# Fitting a minibinder to an actinomycete DUF448 protein

How can a small helical binder cover a surface where greasy side chains lie among charged ones? That is the problem posed by this site on the DUF448 domain-containing protein from Actinomycetes. Its helices mix leucines with aspartate and glutamate, while its loops bring in arginine, threonine and tryptophan. Covering hydrocarbon is generally favorable, but taking water away from a charge is costly unless a suitable partner is supplied.

Target sequence: MAGPSPHRPERTCIGCRETAPRDQLMRLVREPAPDGTAPQIRLDPRKVAPGRGAWLHPDASCLDLALRRGGLARSFRGAVRTDQLLGDLEAFEPTIQWK

Starting binder, 77 residues: HKSLAQLKREAKGLSPKEVERYLAELGREGTSRELIRLLLKFLIKEFQKRGYTSDEAVRIALHGREAYKEAAARAAQ

All structures and outcomes here are computed, and none comes from an assay. Each variant makes one replacement in the binder and is compared with the template, meaning the best design so far.

## 1. p.Arg65Tyr

Problem: Is predicted binding to the target diminished in the p.Arg65Tyr variant?

Solution: Yes, greatly diminished. In the template, Arg65 of binder helix 4 forms salt bridges with target Glu90 and Glu93 and lies against target Trp98. With tyrosine, the binder cannot be placed reliably, plausibly because a neutral ring cannot supply that charge pairing. Arg65 stays.

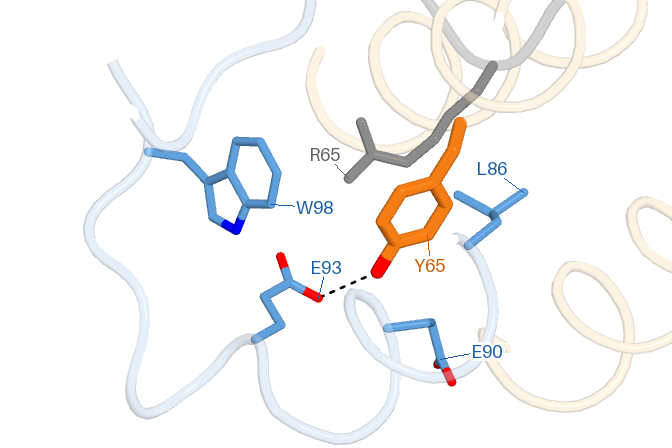
The p.Arg65Tyr replacement, with the old side chain in gray, the new one in orange, and target Leu86, Glu90, Glu93 and Trp98 in blue. Here and below, any dashes link polar atoms that lie close in one sampled model; some don't hold up in repeat predictions, and the text doesn't count them.

## 2. p.Arg65Leu

Problem: Weaker or stronger: the binder with p.Arg65Leu?

Solution: Weaker, by prediction. Leucine still rests against target Glu90, but the salt bridges and the contact with target Trp98 disappear, and binder His63 no longer nestles against target Asp64. Hydrocarbon seems to replace only part of what arginine offers. The template is unchanged.

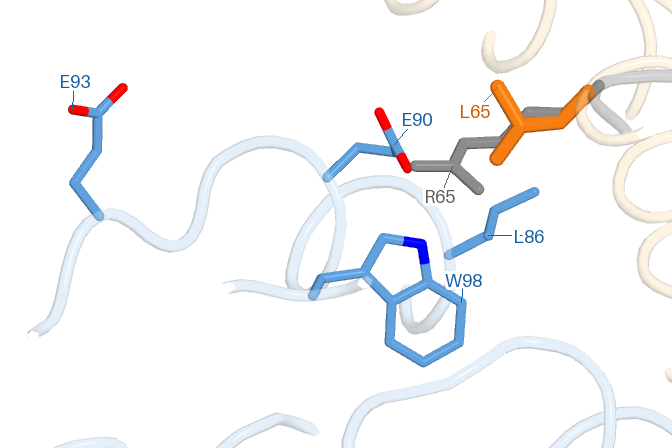
The p.Arg65Leu replacement beside target Leu86, Glu90, Glu93 and Trp98.

## 3. p.Asp55Leu

Problem: Rate p.Asp55Leu as positive, negative, or null for predicted affinity.

Solution: Strongly negative, most likely. Asp55, in binder helix 4, touches target Leu67 and hydrogen-bonds to target Thr82 through both backbone and side chain. The variant yields no dependable binding arrangement. Leucine's side chain cannot form hydrogen bonds, so it probably removes a polar anchor. Asp55 stays.

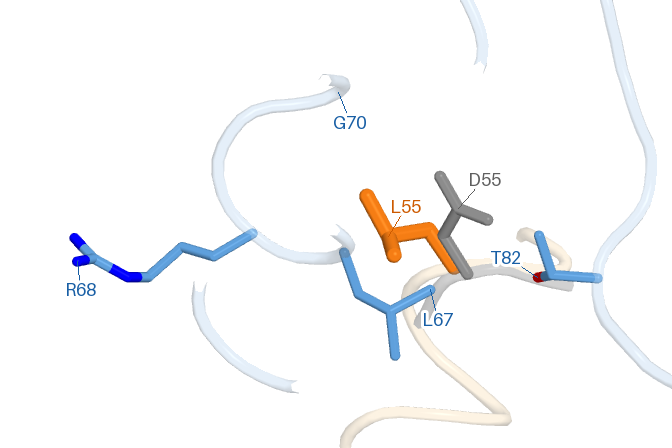
The p.Asp55Leu variant laid onto the template's pose, near target Leu67, Arg68 and Thr82.

## 4. p.Arg37Lys

Problem: If we swap in p.Arg37Lys, does the binder hold onto the target any differently?

Solution: Yes, it is predicted to hold on better. At this position in binder helix 3, arginine and lysine both lie against target Glu90, and both are positive. The contacts therefore do not explain the gain. This variant becomes the template, carrying Lys37 forward.

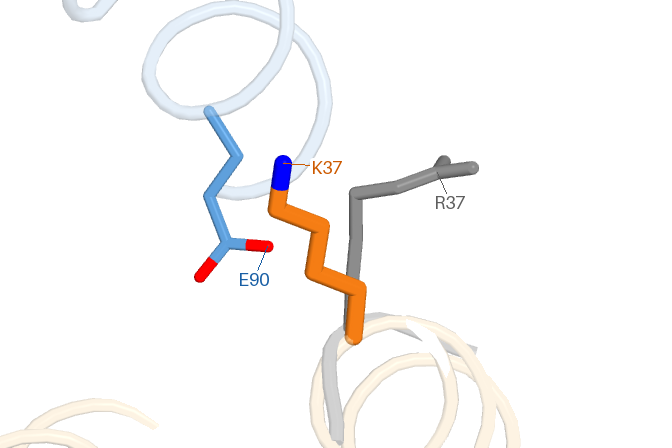
The p.Arg37Lys replacement beside target Glu90.

## 5. p.Arg59Glu

Problem: Is predicted binding diminished in the p.Arg59Glu variant?

Solution: Yes, severely. Arg59, in binder helix 4, makes a salt bridge with target Asp64 and runs alongside target Leu67 and Arg68, despite sharing the latter's charge. With glutamate, the binder's placement becomes uncertain. Any attraction to Arg68 seems outweighed by losing the bridge and facing Asp64 with another acid. Arg59 stays.

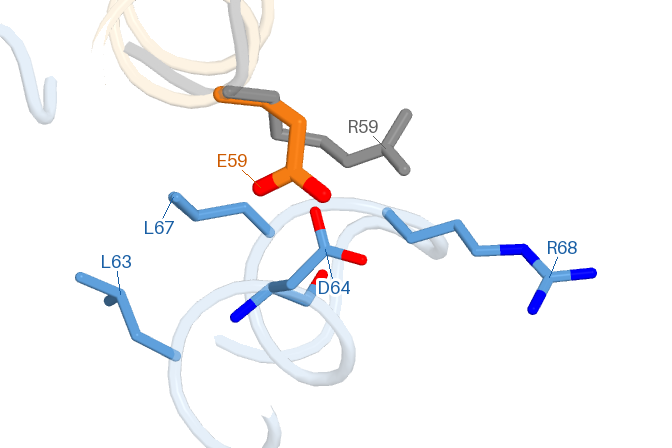
The p.Arg59Glu variant superimposed on the template's pose, with target Asp64, Leu67 and Arg68.

## 6. p.Leu62Phe

Problem: Weaker or stronger: the binder with p.Leu62Phe?

Solution: Much weaker, as computed. Leu62, in binder helix 4, fits against Ala60, Leu63 and Asp64 on a target helix. The phenylalanine variant has no trustworthy docked position. Both residues are hydrophobic, which suggests that size and shape matter here. Leu62 is retained.

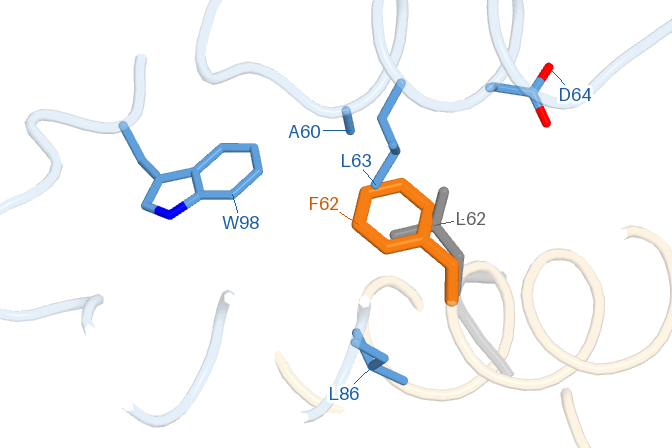
The p.Leu62Phe replacement among target Ala60, Leu63, Asp64, Leu86 and Trp98.

## 7. p.Leu62Arg

Problem: Rate p.Leu62Arg as positive, negative, or null for expected affinity.

Solution: Most likely negative, by a wide margin. Leucine's fit against target Ala60, Leu63 and Asp64 gives way to an uncertain complex. Although Asp64 could in principle pair with arginine, a long, charged side chain probably suits this largely nonpolar patch poorly. The template stands.

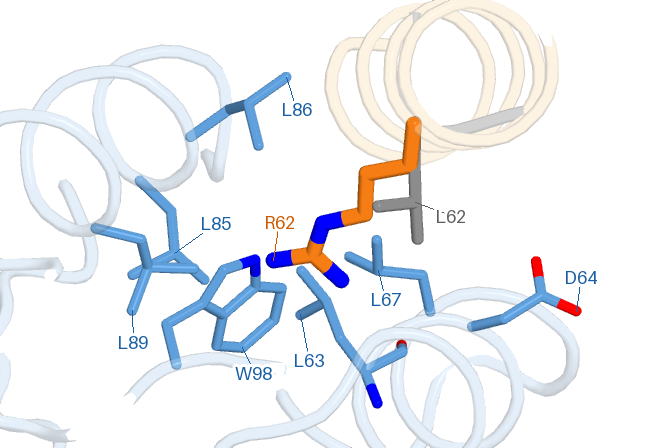
The p.Leu62Arg variant laid onto the template's pose, near target Leu63, Asp64, Leu67 and Leu86.

## 8. p.Lys37Asp

Problem: If we swap in p.Lys37Asp, does the binder's hold change?

Solution: Yes, it is predicted to lose much of its hold. Binder Lys37 lies against target Glu90, whereas aspartate leaves the binder without a reliable placement. Repulsion between the acids is a reasonable inference, since both positive residues fare better here. Lys37 stays.

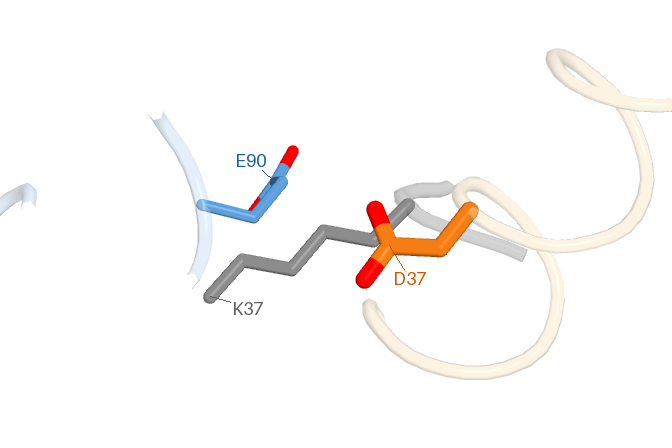
The p.Lys37Asp replacement beside target Glu90.

## 9. p.Ala61Phe

Problem: Is modelled binding diminished in the p.Ala61Phe variant?

Solution: Yes, sharply. Ala61, in binder helix 4, only grazes target Leu86. With phenylalanine, no convincing complex emerges. A light contact need not mean spare room, and the rigid ring may crowd the interface. Ala61 stays.

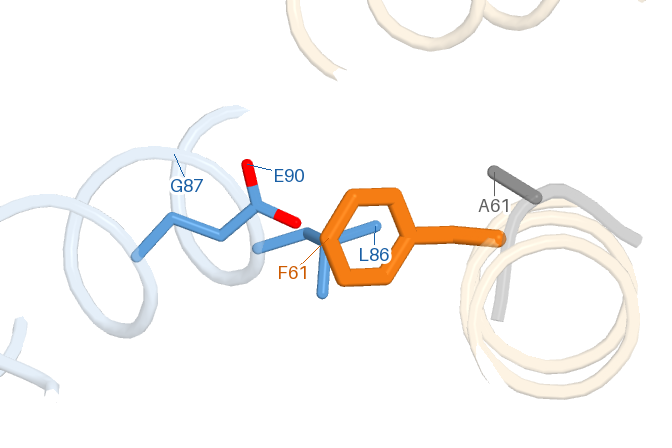
The p.Ala61Phe variant superimposed on the template's pose, with target Leu86, Gly87 and Glu90.

## 10. p.Arg59Trp

Problem: Weaker or stronger: the binder with p.Arg59Trp?

Solution: Far weaker, in prediction. Binder Arg59 combines contact along target Leu67 and Arg68 with a salt bridge to target Asp64. Tryptophan offers ample surface but no charge, and its variant cannot be docked with confidence. Together with the glutamate result, this suggests that the bridge matters. The template keeps Arg59.

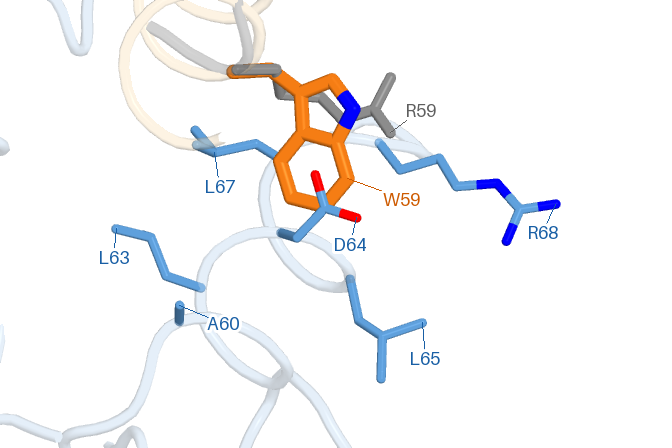
The p.Arg59Trp variant laid onto the template's pose, near target Asp64, Leu67 and Arg68.

## 11. p.Ile44Arg

Problem: Rate p.Ile44Arg as positive, negative, or null for computed affinity.

Solution: Heavily negative, most likely. Ile44, in binder helix 3, sits against target Asp83 and Leu86. With arginine, the binding geometry is unresolved. Compact nonpolar contact with Leu86 may be worth more than a possible charge pair with Asp83. Ile44 stays.

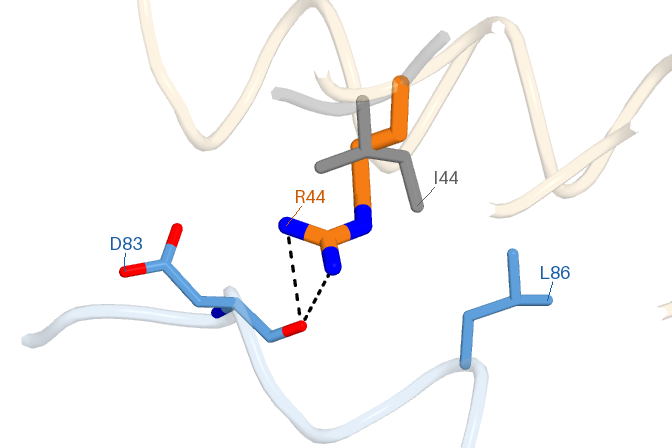
The p.Ile44Arg replacement beside target Asp83 and Leu86.

## 12. p.Leu62Lys

Problem: If we swap in p.Leu62Lys, does the binder hold on any differently?

Solution: Yes, its predicted hold is far poorer. Binder Leu62 covers the target helix at Ala60, Leu63 and Asp64, but lysine gives no dependable placement. Since phenylalanine and arginine also fare badly, this spot appears to need a side chain that is both nonpolar and moderately sized. Leu62 remains.

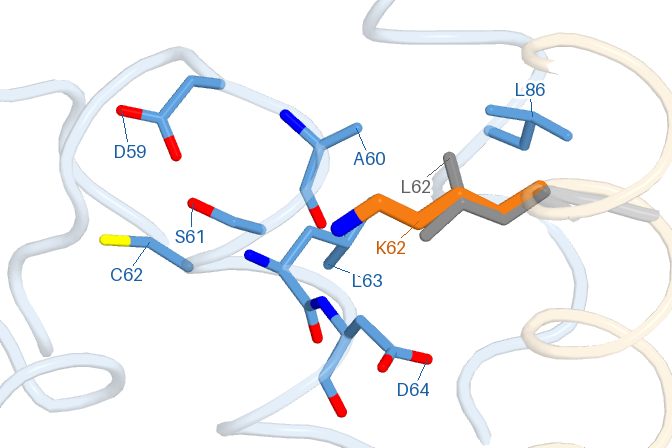
The p.Leu62Lys variant superimposed on the template's pose, with target Ala60, Leu63, Asp64 and Leu86.

## 13. p.Arg65Met

Problem: Is predicted binding diminished in the p.Arg65Met variant?

Solution: Yes, greatly. Binder Arg65 bridges to target Glu90 and Glu93, while methionine merely brushes Glu90. A long, flexible chain is apparently insufficient: like tyrosine and leucine, it lacks the positive charge that complements these acids. Arg65 is retained.

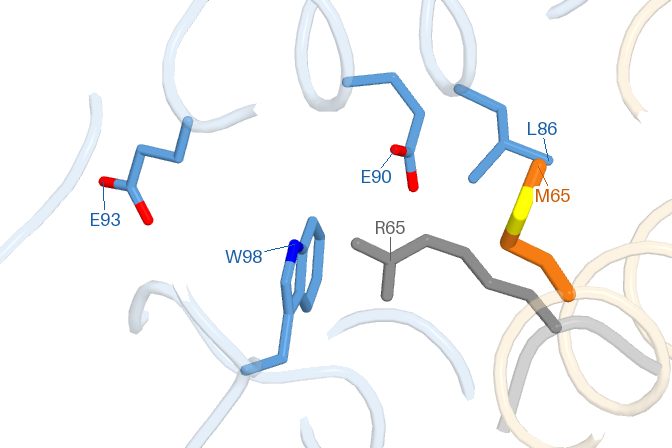
The p.Arg65Met replacement near target Leu86, Glu90, Glu93 and Trp98.

## 14. p.Ser54Glu

Problem: Weaker or stronger: the binder with p.Ser54Glu?

Solution: Much stronger, by prediction. Ser54, in binder helix 4, hydrogen-bonds to the backbone and side chain of target Thr82. Glutamate keeps the bond to that backbone, lies along the target loop from Arg81 to Asp83, and adds a salt bridge with Arg81.

Its reach and charge probably outweigh the costs: target Asp83 is a nearby like charge, the bond to Thr82's side chain goes, and binder His63 loses its close fit against target Asp64. This variant becomes the template, carrying both Lys37 and Glu54.

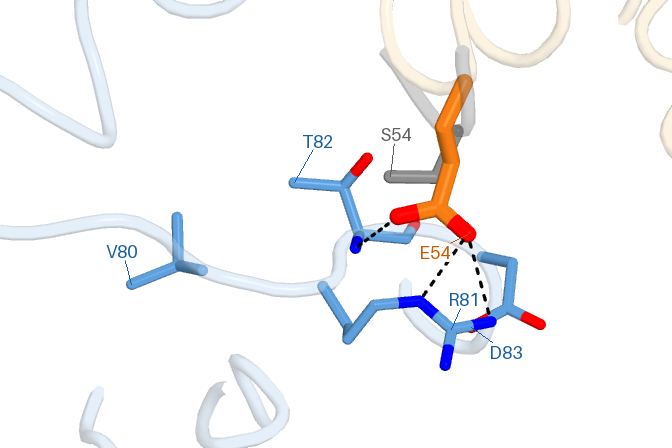
The p.Ser54Glu replacement beside target Val80, Arg81, Thr82 and Asp83.

## 15. p.Glu66Asn

Problem: Rate p.Glu66Asn as positive, negative, or null for predicted affinity.

Solution: Negative, most likely. Glu66, in binder helix 4, touches target Ala60 and hydrogen-bonds to target Trp98. Asparagine keeps the Ala60 contact but loses the bond, perhaps because it is too short to reach the indole NH. Glu66 stays.

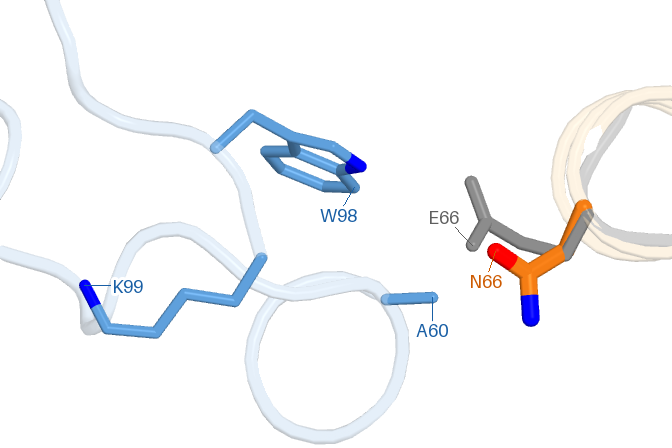
The p.Glu66Asn replacement near target Ala60, Trp98 and Lys99.

## 16. p.Ala61Met

Problem: If we swap in p.Ala61Met, does the binder hold onto the target any differently?

Solution: Not really; the predicted hold is about the same. Like alanine, methionine only skims target Leu86. Binder Glu54 gains a hydrogen bond to target Thr82, without a clear overall benefit. Methionine may bend away from crowding that phenylalanine cannot escape. The template keeps Ala61.

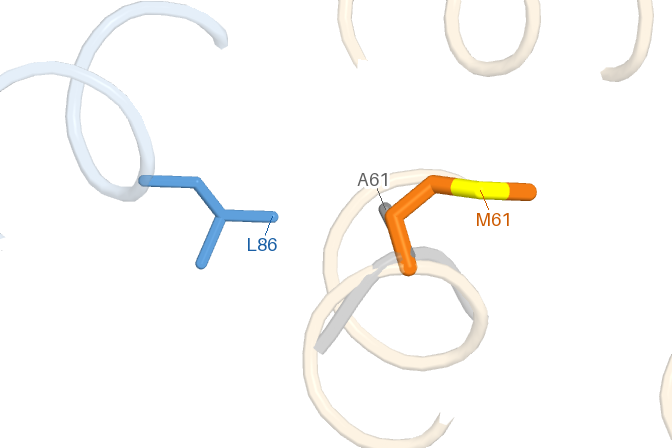
The p.Ala61Met replacement beside target Leu86.

## What this target wants from a binder

The best design in the series combines p.Arg37Lys and p.Ser54Glu. It ranks far above the starting binder, and its interface is predicted with confidence.

Final sequence: HKSLAQLKREAKGLSPKEVERYLAELGREGTSRELIKLLLKFLIKEFQKRGYTEDEAVRIALHGREAYKEAAARAAQ

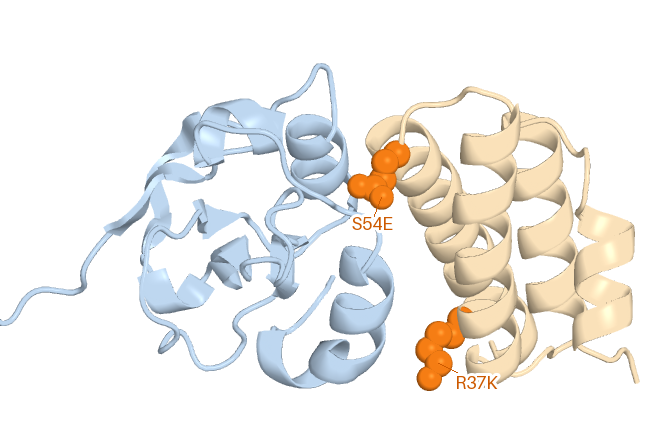
The whole final complex, with the target in pale blue, the binder in pale orange, and the side chains from p.Arg37Lys and p.Ser54Glu as orange spheres.

The predictions favor an interface carried mainly by binder helix 4, with charges matched locally. Binder Arg59 pairs with target Asp64, and binder Arg65 with target Glu90 and Glu93. Binder Arg33 and Lys69 also bridge to that glutamate patch, though no variant tests them. At binder position 37, lysine is preferred to arginine for reasons the contacts leave open.

Toward the target's loops, the predictions favor acidic side chains that can reach a partner. Binder Glu54 meets target Arg81, while binder Asp55 and Glu66 hydrogen-bond to target Thr82 and Trp98, respectively. The nonpolar contacts favor branched hydrocarbon, as in binder Ile44 and Leu62, and binder position 61 accepts alanine or methionine.

On this computed evidence, the changes to avoid in the binder are removing the positive charge at 59 or 65, placing an acid at 37, putting a positive charge at 44 or 62, introducing an aromatic ring at 61 or 62, and giving up the side-chain hydrogen bonds at 55 or 66.